Client: A methionine sits on a helix of my target, a DUF1653 domain-containing protein from Selenomonas ruminantium, among small residues such as serine and alanine. I have a 77-residue minibinder for that surface.

The target is: MDWFKLEIYIPESHFSMLQSALQSVDAGHIGNYDSCLSYSRVKGTWRPLQGASPYNGTEGTVSEAEELKVEVNVSSDKLNSTLRAIRTVHPYEEPVINVIPLCAPREEVLMEEMKENQEQRRLLGAKYRRAIPQSGEVWHHFKNNEYKIVACPVMHTESQEIYCVYQALYGSYGIYCRPLDMFMSEVDHEKYPQAGQKYRFEKK

The starting binder is: MIVSLIYGKNGALVVLEEGKKPAFIILRRDSKGRYYINRFESKIERKKAFKILVKAAEKYLKEKGVKDTKLLERIQN

Consultant: Every structure and binding outcome here comes from computation, with no measurement behind it. Each design mutates the best binder so far, which I call the reference, and is compared with it.

Client: How does F24L alter the way the binder recognises the target?

Consultant: Predicted recognition worsens sharply. Binder F24, on the third strand, rests against target M17, T88 and V89, bridging two helices. With leucine, no reliable binding arrangement emerges. Leucine is still hydrophobic, so the ring's size and flat shape probably matter.

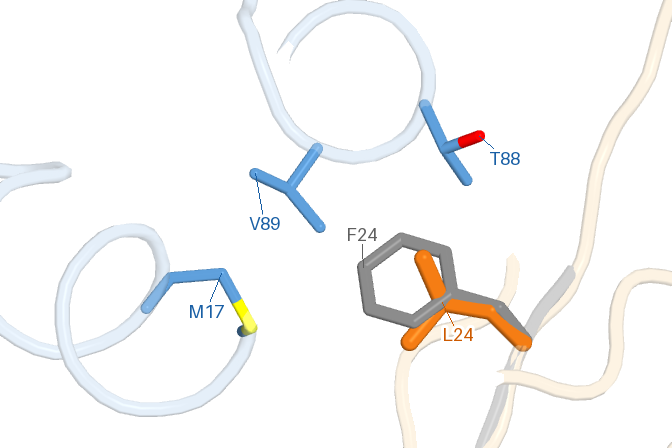
F24L overlaid on the reference pose, with the old side chain gray, the new one orange, and target M17, T88 and V89 blue. These views use one predicted model apiece and draw its polar contacts as dashes; a bond that most other predictions lack is treated as absent in the text.

Client: Does G11L+N38Y+R39L strengthen binding?

Consultant: No, predicted binding gets much weaker. In the reference, binder G11 grazes target S24, while N38 and R39 on the fourth strand hydrogen-bond to target S20 and S16 respectively. The mutant has no dependable pose. Added bulk or lost polar partners could be responsible.

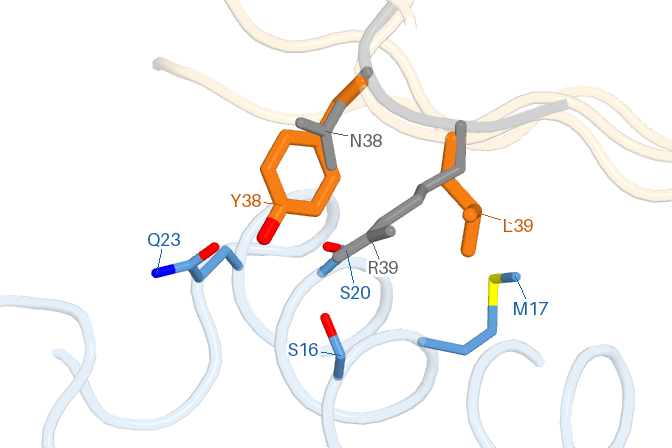
R39L and N38Y overlaid on the reference pose, near target S16, M17, S20 and Q23.

Client: Can the F24A+E41W variant out-bind the reference?

Consultant: No, it is predicted to fall short. Alanine removes the bridging ring, and tryptophan replaces a binder glutamate lying against target M17. The complex becomes uncertain, suggesting that a ring at 41 cannot stand in for the one at 24.

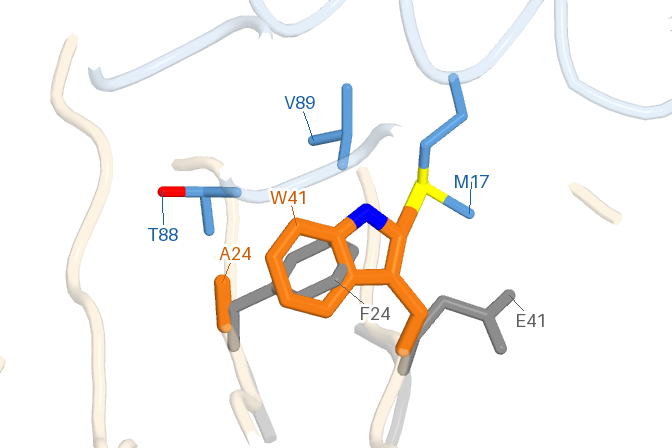
E41W and F24A with target M17, T88 and V89.

Client: Tell me whether L27F leaves binding better or worse than the reference.

Consultant: Worse, as modelled. Binder L27, on the third strand, only brushes target S24, yet with phenylalanine the binder cannot be placed reliably. So faint a contact doesn't explain the loss.

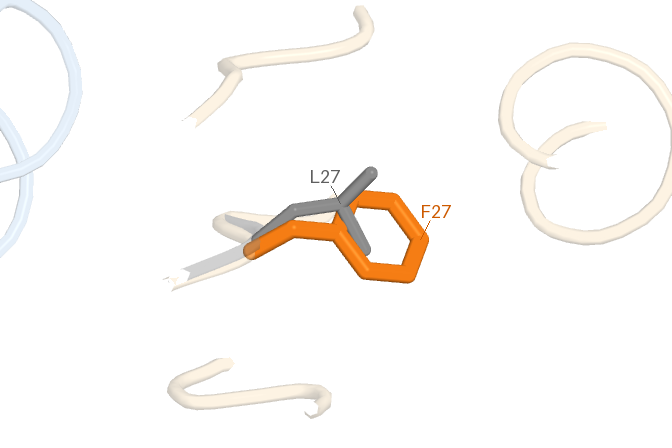
L27F, with no target residue close enough to draw.

Client: Does I6L+Y7R undermine what the reference already does well?

Consultant: Yes, it severely undermines predicted binding. On the binder's first strand, I6 nestles against target S81 and R84, while Y7 has no steady partner. The mutant finds no convincing fit. Altered branching at 6 or the new charge at 7 could be the cause.

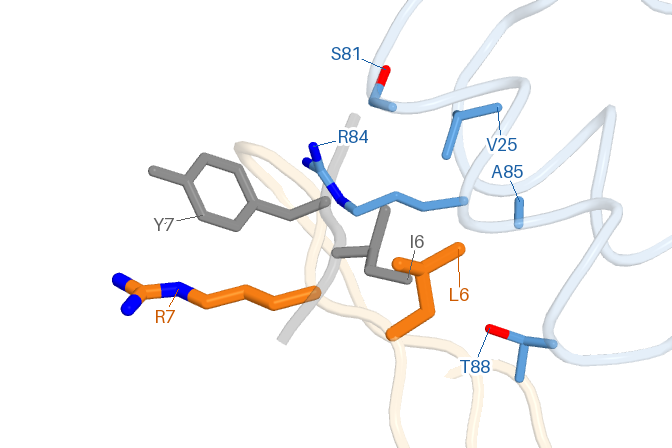
I6L and Y7R with target V25, S81, R84, A85 and T88.

Client: What does G8Y do to recognition of the target?

Consultant: Modelled recognition worsens greatly. Binder G8 lies in a loop skimming target S24 and V25, and tyrosine leaves the docking unresolved. There may be no room for a ring, or the loop may need glycine's backbone freedom.

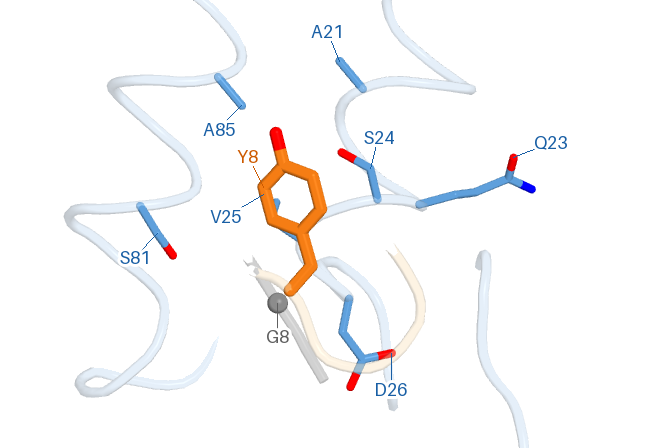
G8Y overlaid on the reference pose, near target S24, V25, D26 and their neighbours.

Client: Does V15A+N38Y make the binder hold more tightly?

Consultant: No, the expected hold is far weaker. Binder V15, on the second strand, leans on target T88, and binder N38 hydrogen-bonds to target S20. No trustworthy pose remains. Both designs containing N38Y fare badly, but neither isolates it.

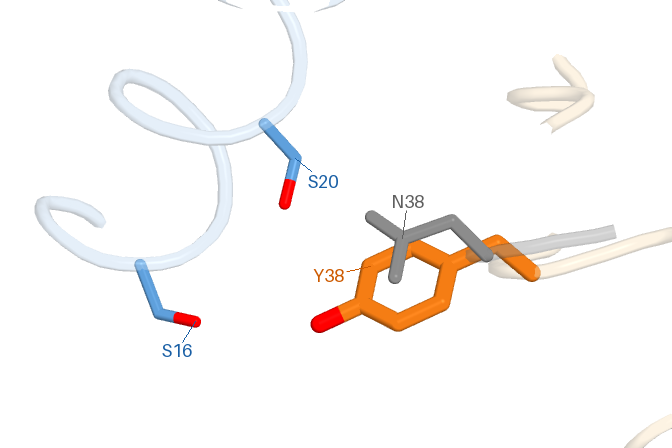
N38Y with target S16 and S20.

Client: Can G8L out-bind the reference?

Consultant: No, it falls far short in the prediction. The loop's light touch on target S24 and V25 again gives way to an uncertain complex. Aromatic and aliphatic replacements both suffer, which supports a need for glycine's smallness or flexibility.

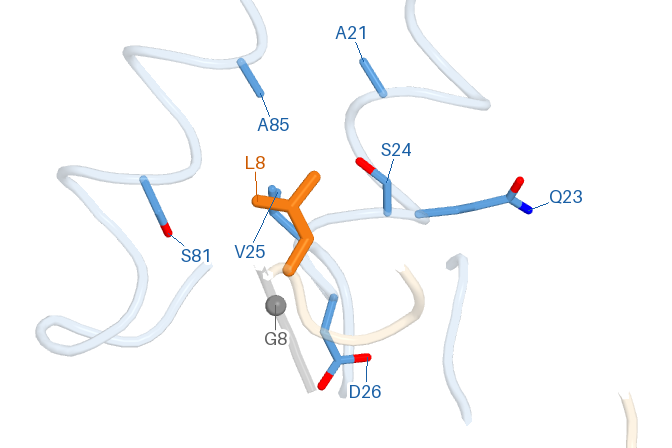
G8L overlaid on the reference pose, near target S24, V25, D26 and their neighbours.

Client: Is binding better or worse with P22R+R39F?

Consultant: Far better, by prediction, and this becomes the reference. Binder P22, on the third strand, has no steady contact, whereas R22 lies against target T88 and hydrogen-bonds to its backbone. Binder F39 gives up arginine's hydrogen bond to target S16 but covers target S16, M17 and S20. Elsewhere, binder K9 meets target D26, and binder N10 hydrogen-bonds to target S24 and D26. Arginine's reach and the ring's broad face plausibly both help, though their shares can't be separated.

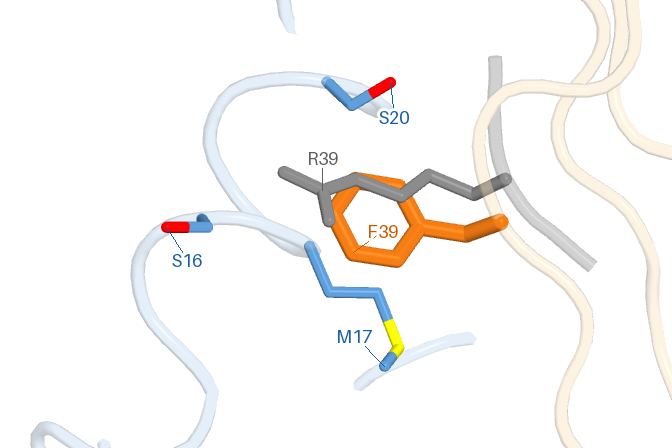
R39F with target S16, M17 and S20.

Client: Does G11N+F24M+I26Y undermine this reference?

Consultant: Yes, computed binding drops steeply. In the reference, binder G11 shares a backbone hydrogen bond with target S24, and binder I26 fits against target M17, S20, A21 and V89, beside the binder's F24 ring. The mutant has no clear placement. Tyrosine may crowd that patch while methionine fills the ring's space poorly.

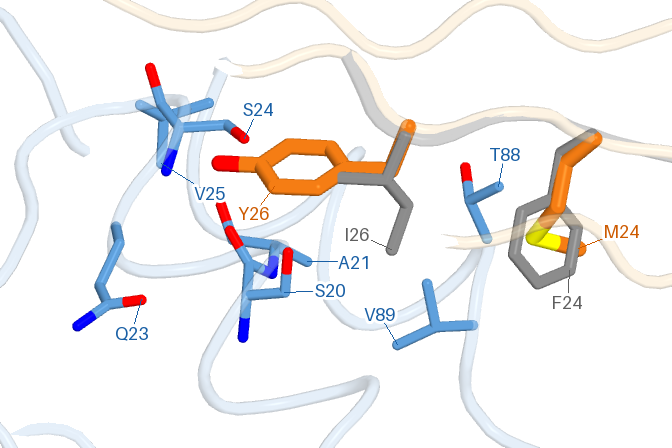
I26Y and F24M overlaid on the reference pose, near target residues including S20, A21, T88 and V89.

Client: How does Y35W alter recognition?

Consultant: Predicted recognition improves, so W35 joins the reference. Neither ring at this fourth-strand position touches the target steadily, and the contacts just gained by binder K9 and N10 disappear. The interface doesn't explain the gain, although an effect within the binder is possible.

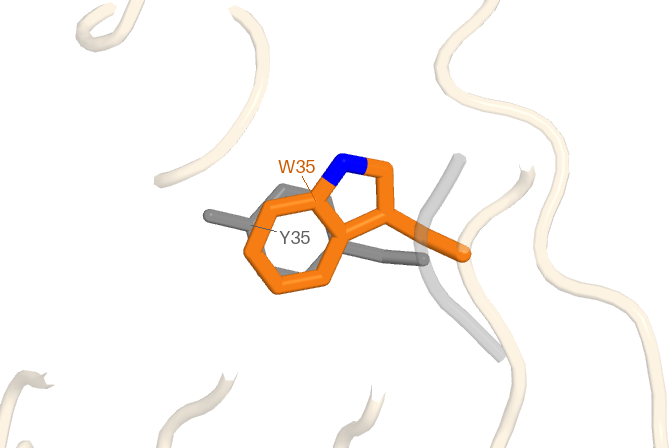
Y35W, with no target residue close enough to draw.

Client: Does R28Y strengthen binding?

Consultant: No, modelled binding gets much weaker. Binder R28, on the third strand, hydrogen-bonds to target Q23 and lies along target Q23 and S24. Tyrosine makes no lasting contact, and the hydrogen bonds from binder L5 to target R84 and binder N38 to target S20 also go. This polar edge seems to suit a long, flexible hydrogen-bond donor.

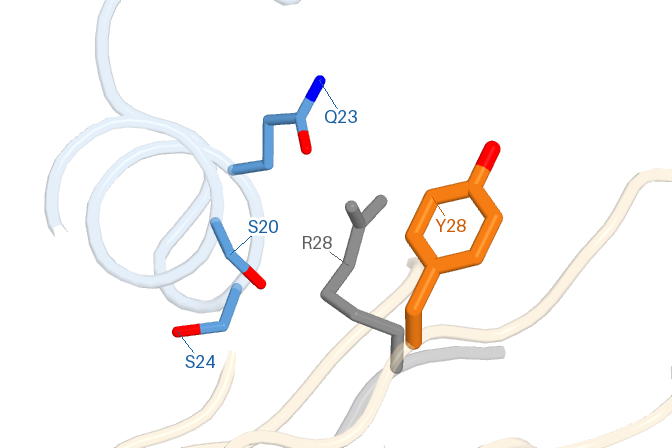
R28Y with target S20, Q23 and S24.

Client: Can A12Y+R22H bind more strongly than the reference?

Consultant: No, it is expected to fall far short. Binder position 12 just grazes target S24 either way. Binder R22 hydrogen-bonds to the backbones of target R87 and T88, but histidine keeps only the T88 bond and loses the packing there. Binder K9 and N10 gain contacts while L5 loses its bond. Histidine's shorter reach is a plausible cause, though A12Y may contribute.

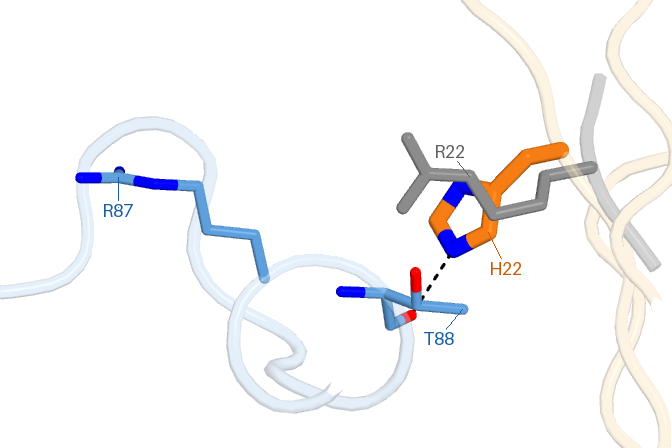
R22H with target R87 and T88.

Client: Tell me whether L27Y leaves the binder better or worse off.

Consultant: Much worse, in predicted binding. Tyrosine brushes target S24 just as leucine does, but binder L5 and R22 lose hydrogen bonds to target R84 and T88 respectively. Since phenylalanine also does poorly, a ring here may disturb the binder's sheet and act indirectly.

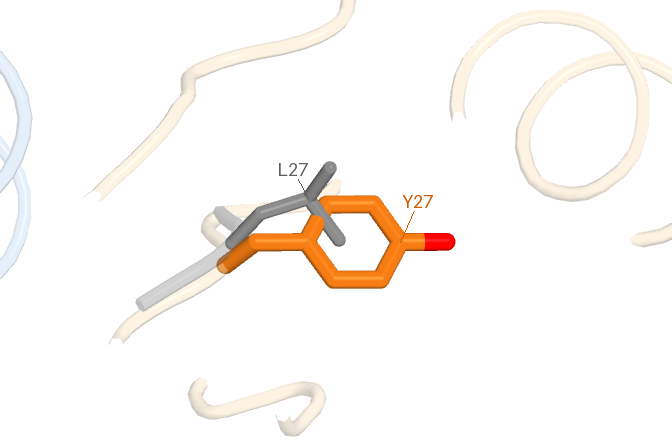
L27Y, with no target residue close enough to draw.

Client: Does L5W+F24S+L27N undercut the reference's strengths?

Consultant: Yes, heavily, according to the prediction. Binder L5 bonds to target R84 through its backbone, which tryptophan could in principle preserve, but small, polar serine can hardly replace a ring over target M17, T88 and V89. No credible pose emerges. That fits the other losses at 24, without clearing L5W or L27N.

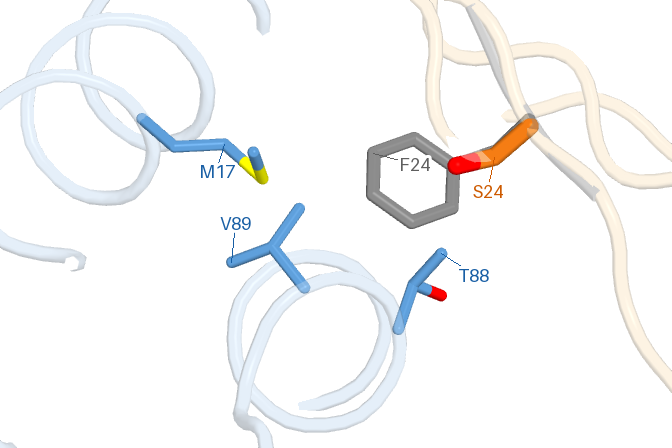
F24S overlaid on the reference pose, with target M17, T88 and V89.

Client: How does recognition change with I6N+R22N+L27A?

Consultant: It is predicted to worsen greatly. The binder shifts, with N6 meeting target V25 where isoleucine meets target S81 and R84. Binder N22 scarcely reaches target T88, losing arginine's hydrogen bonds, and binder A27 has no steady contact. Probably both the hydrophobic fit and the reach suffer.

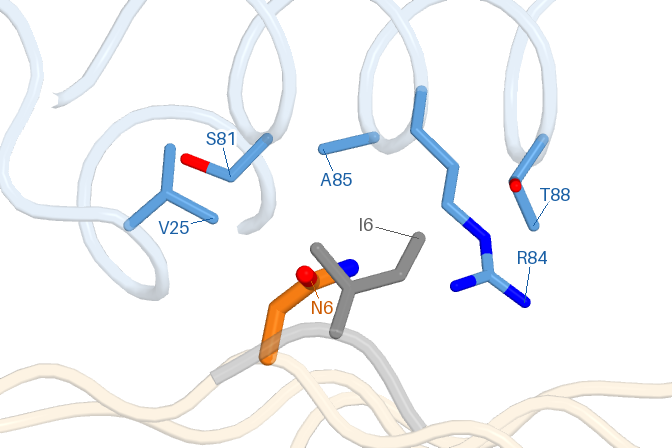
I6N with target V25, S81, R84, A85 and T88.

Client: Does L5D+L13K tighten binding?

Consultant: No, computed binding gets far weaker. Binder L13, on the second strand, sits against target A21, A85 and T88, and binder L5 supplies the backbone bond to target R84. The mutant's position is unresolved. Burying lysine among alanines is likely costly, and aspartate generally suits strands poorly, so either could be responsible.

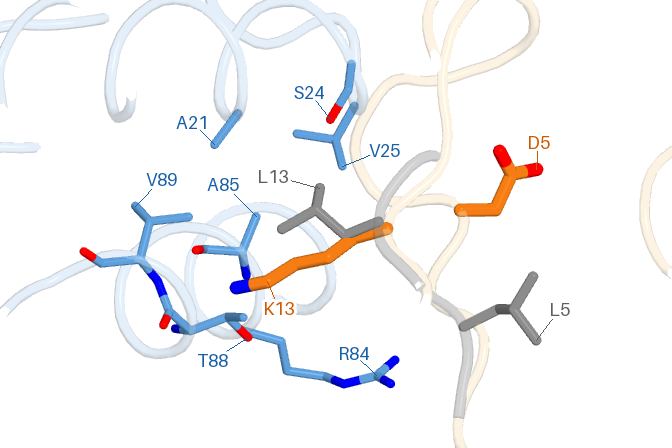
L13K and L5D overlaid on the reference pose, near target residues including A21, R84, A85 and T88.

Client: Can Y7K+L13I+F39Y out-bind the reference?

Consultant: Yes, it is predicted to, and all three mutations carry forward. Binder K7 only brushes target V25, remaining peripheral like the tyrosine it replaces. Binder I13 keeps target A21 and A85 but lets go of T88, and binder Y39 covers target S16, M17 and S20 as phenylalanine does. These contacts don't explain the gain. Isoleucine's preference for strands might help, but no mutation is isolated.

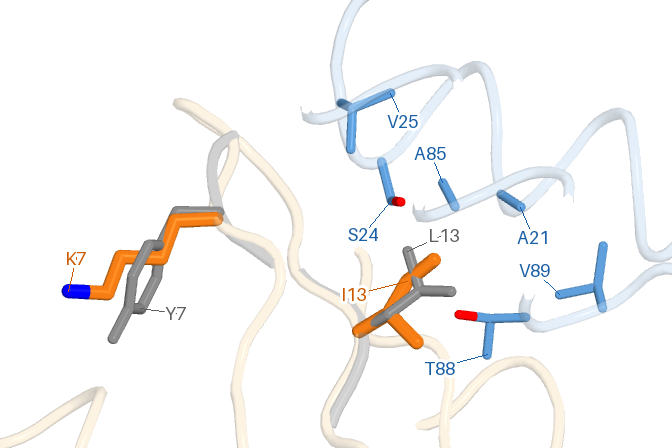
L13I and Y7K with target A21, S24, V25, A85, T88 and V89.

Client: Which design ranks highest overall?

Consultant: That one, carrying Y7K+L13I+P22R+Y35W+R39Y relative to the start. Its predicted binding is far better than the starting binder's, and its interface is modelled with confidence.

Its sequence is: MIVSLIKGKNGAIVVLEEGKKRAFIILRRDSKGRWYINYFESKIERKKAFKILVKAAEKYLKEKGVKDTKLLERIQN

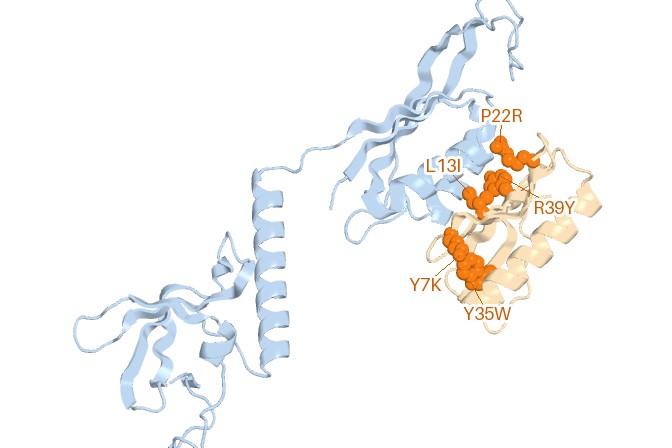
The whole final complex, with the target pale blue, the binder pale orange and side chains that differ from the start as orange spheres.

Client: So what does this target want from a binder?

Consultant: The predictions favor a sheet that lays a closely fitted hydrophobic centre across the target's helices. Binder F24 supplies a ring over target M17, T88 and V89. Branched aliphatic residues surround it: binder I6 against target S81, R84 and A85, binder I13 against target A21 and A85, and binder I26 against target S20 and A21. The higher-ranked designs add phenylalanine or tyrosine at binder 39, over target S16, M17 and S20.

At the edges, they favor long hydrogen-bond donors, with binder R22 reaching the backbone of target R87 and T88, and binder R28 reaching target Q23. Binder N38 bonds to target S20, and the backbone of binder L5 to target R84. Tryptophan is preferred to tyrosine at binder 35, despite having no steady target contact.

The clearest things to avoid come from single mutations in the binder: leucine at 24, bulk at G8, rings at 27 and tyrosine at 28. Combined mutations argue more tentatively against shortening R22 or V15, replacing I6, putting a charge at 13, or placing tyrosine at 26 or 38.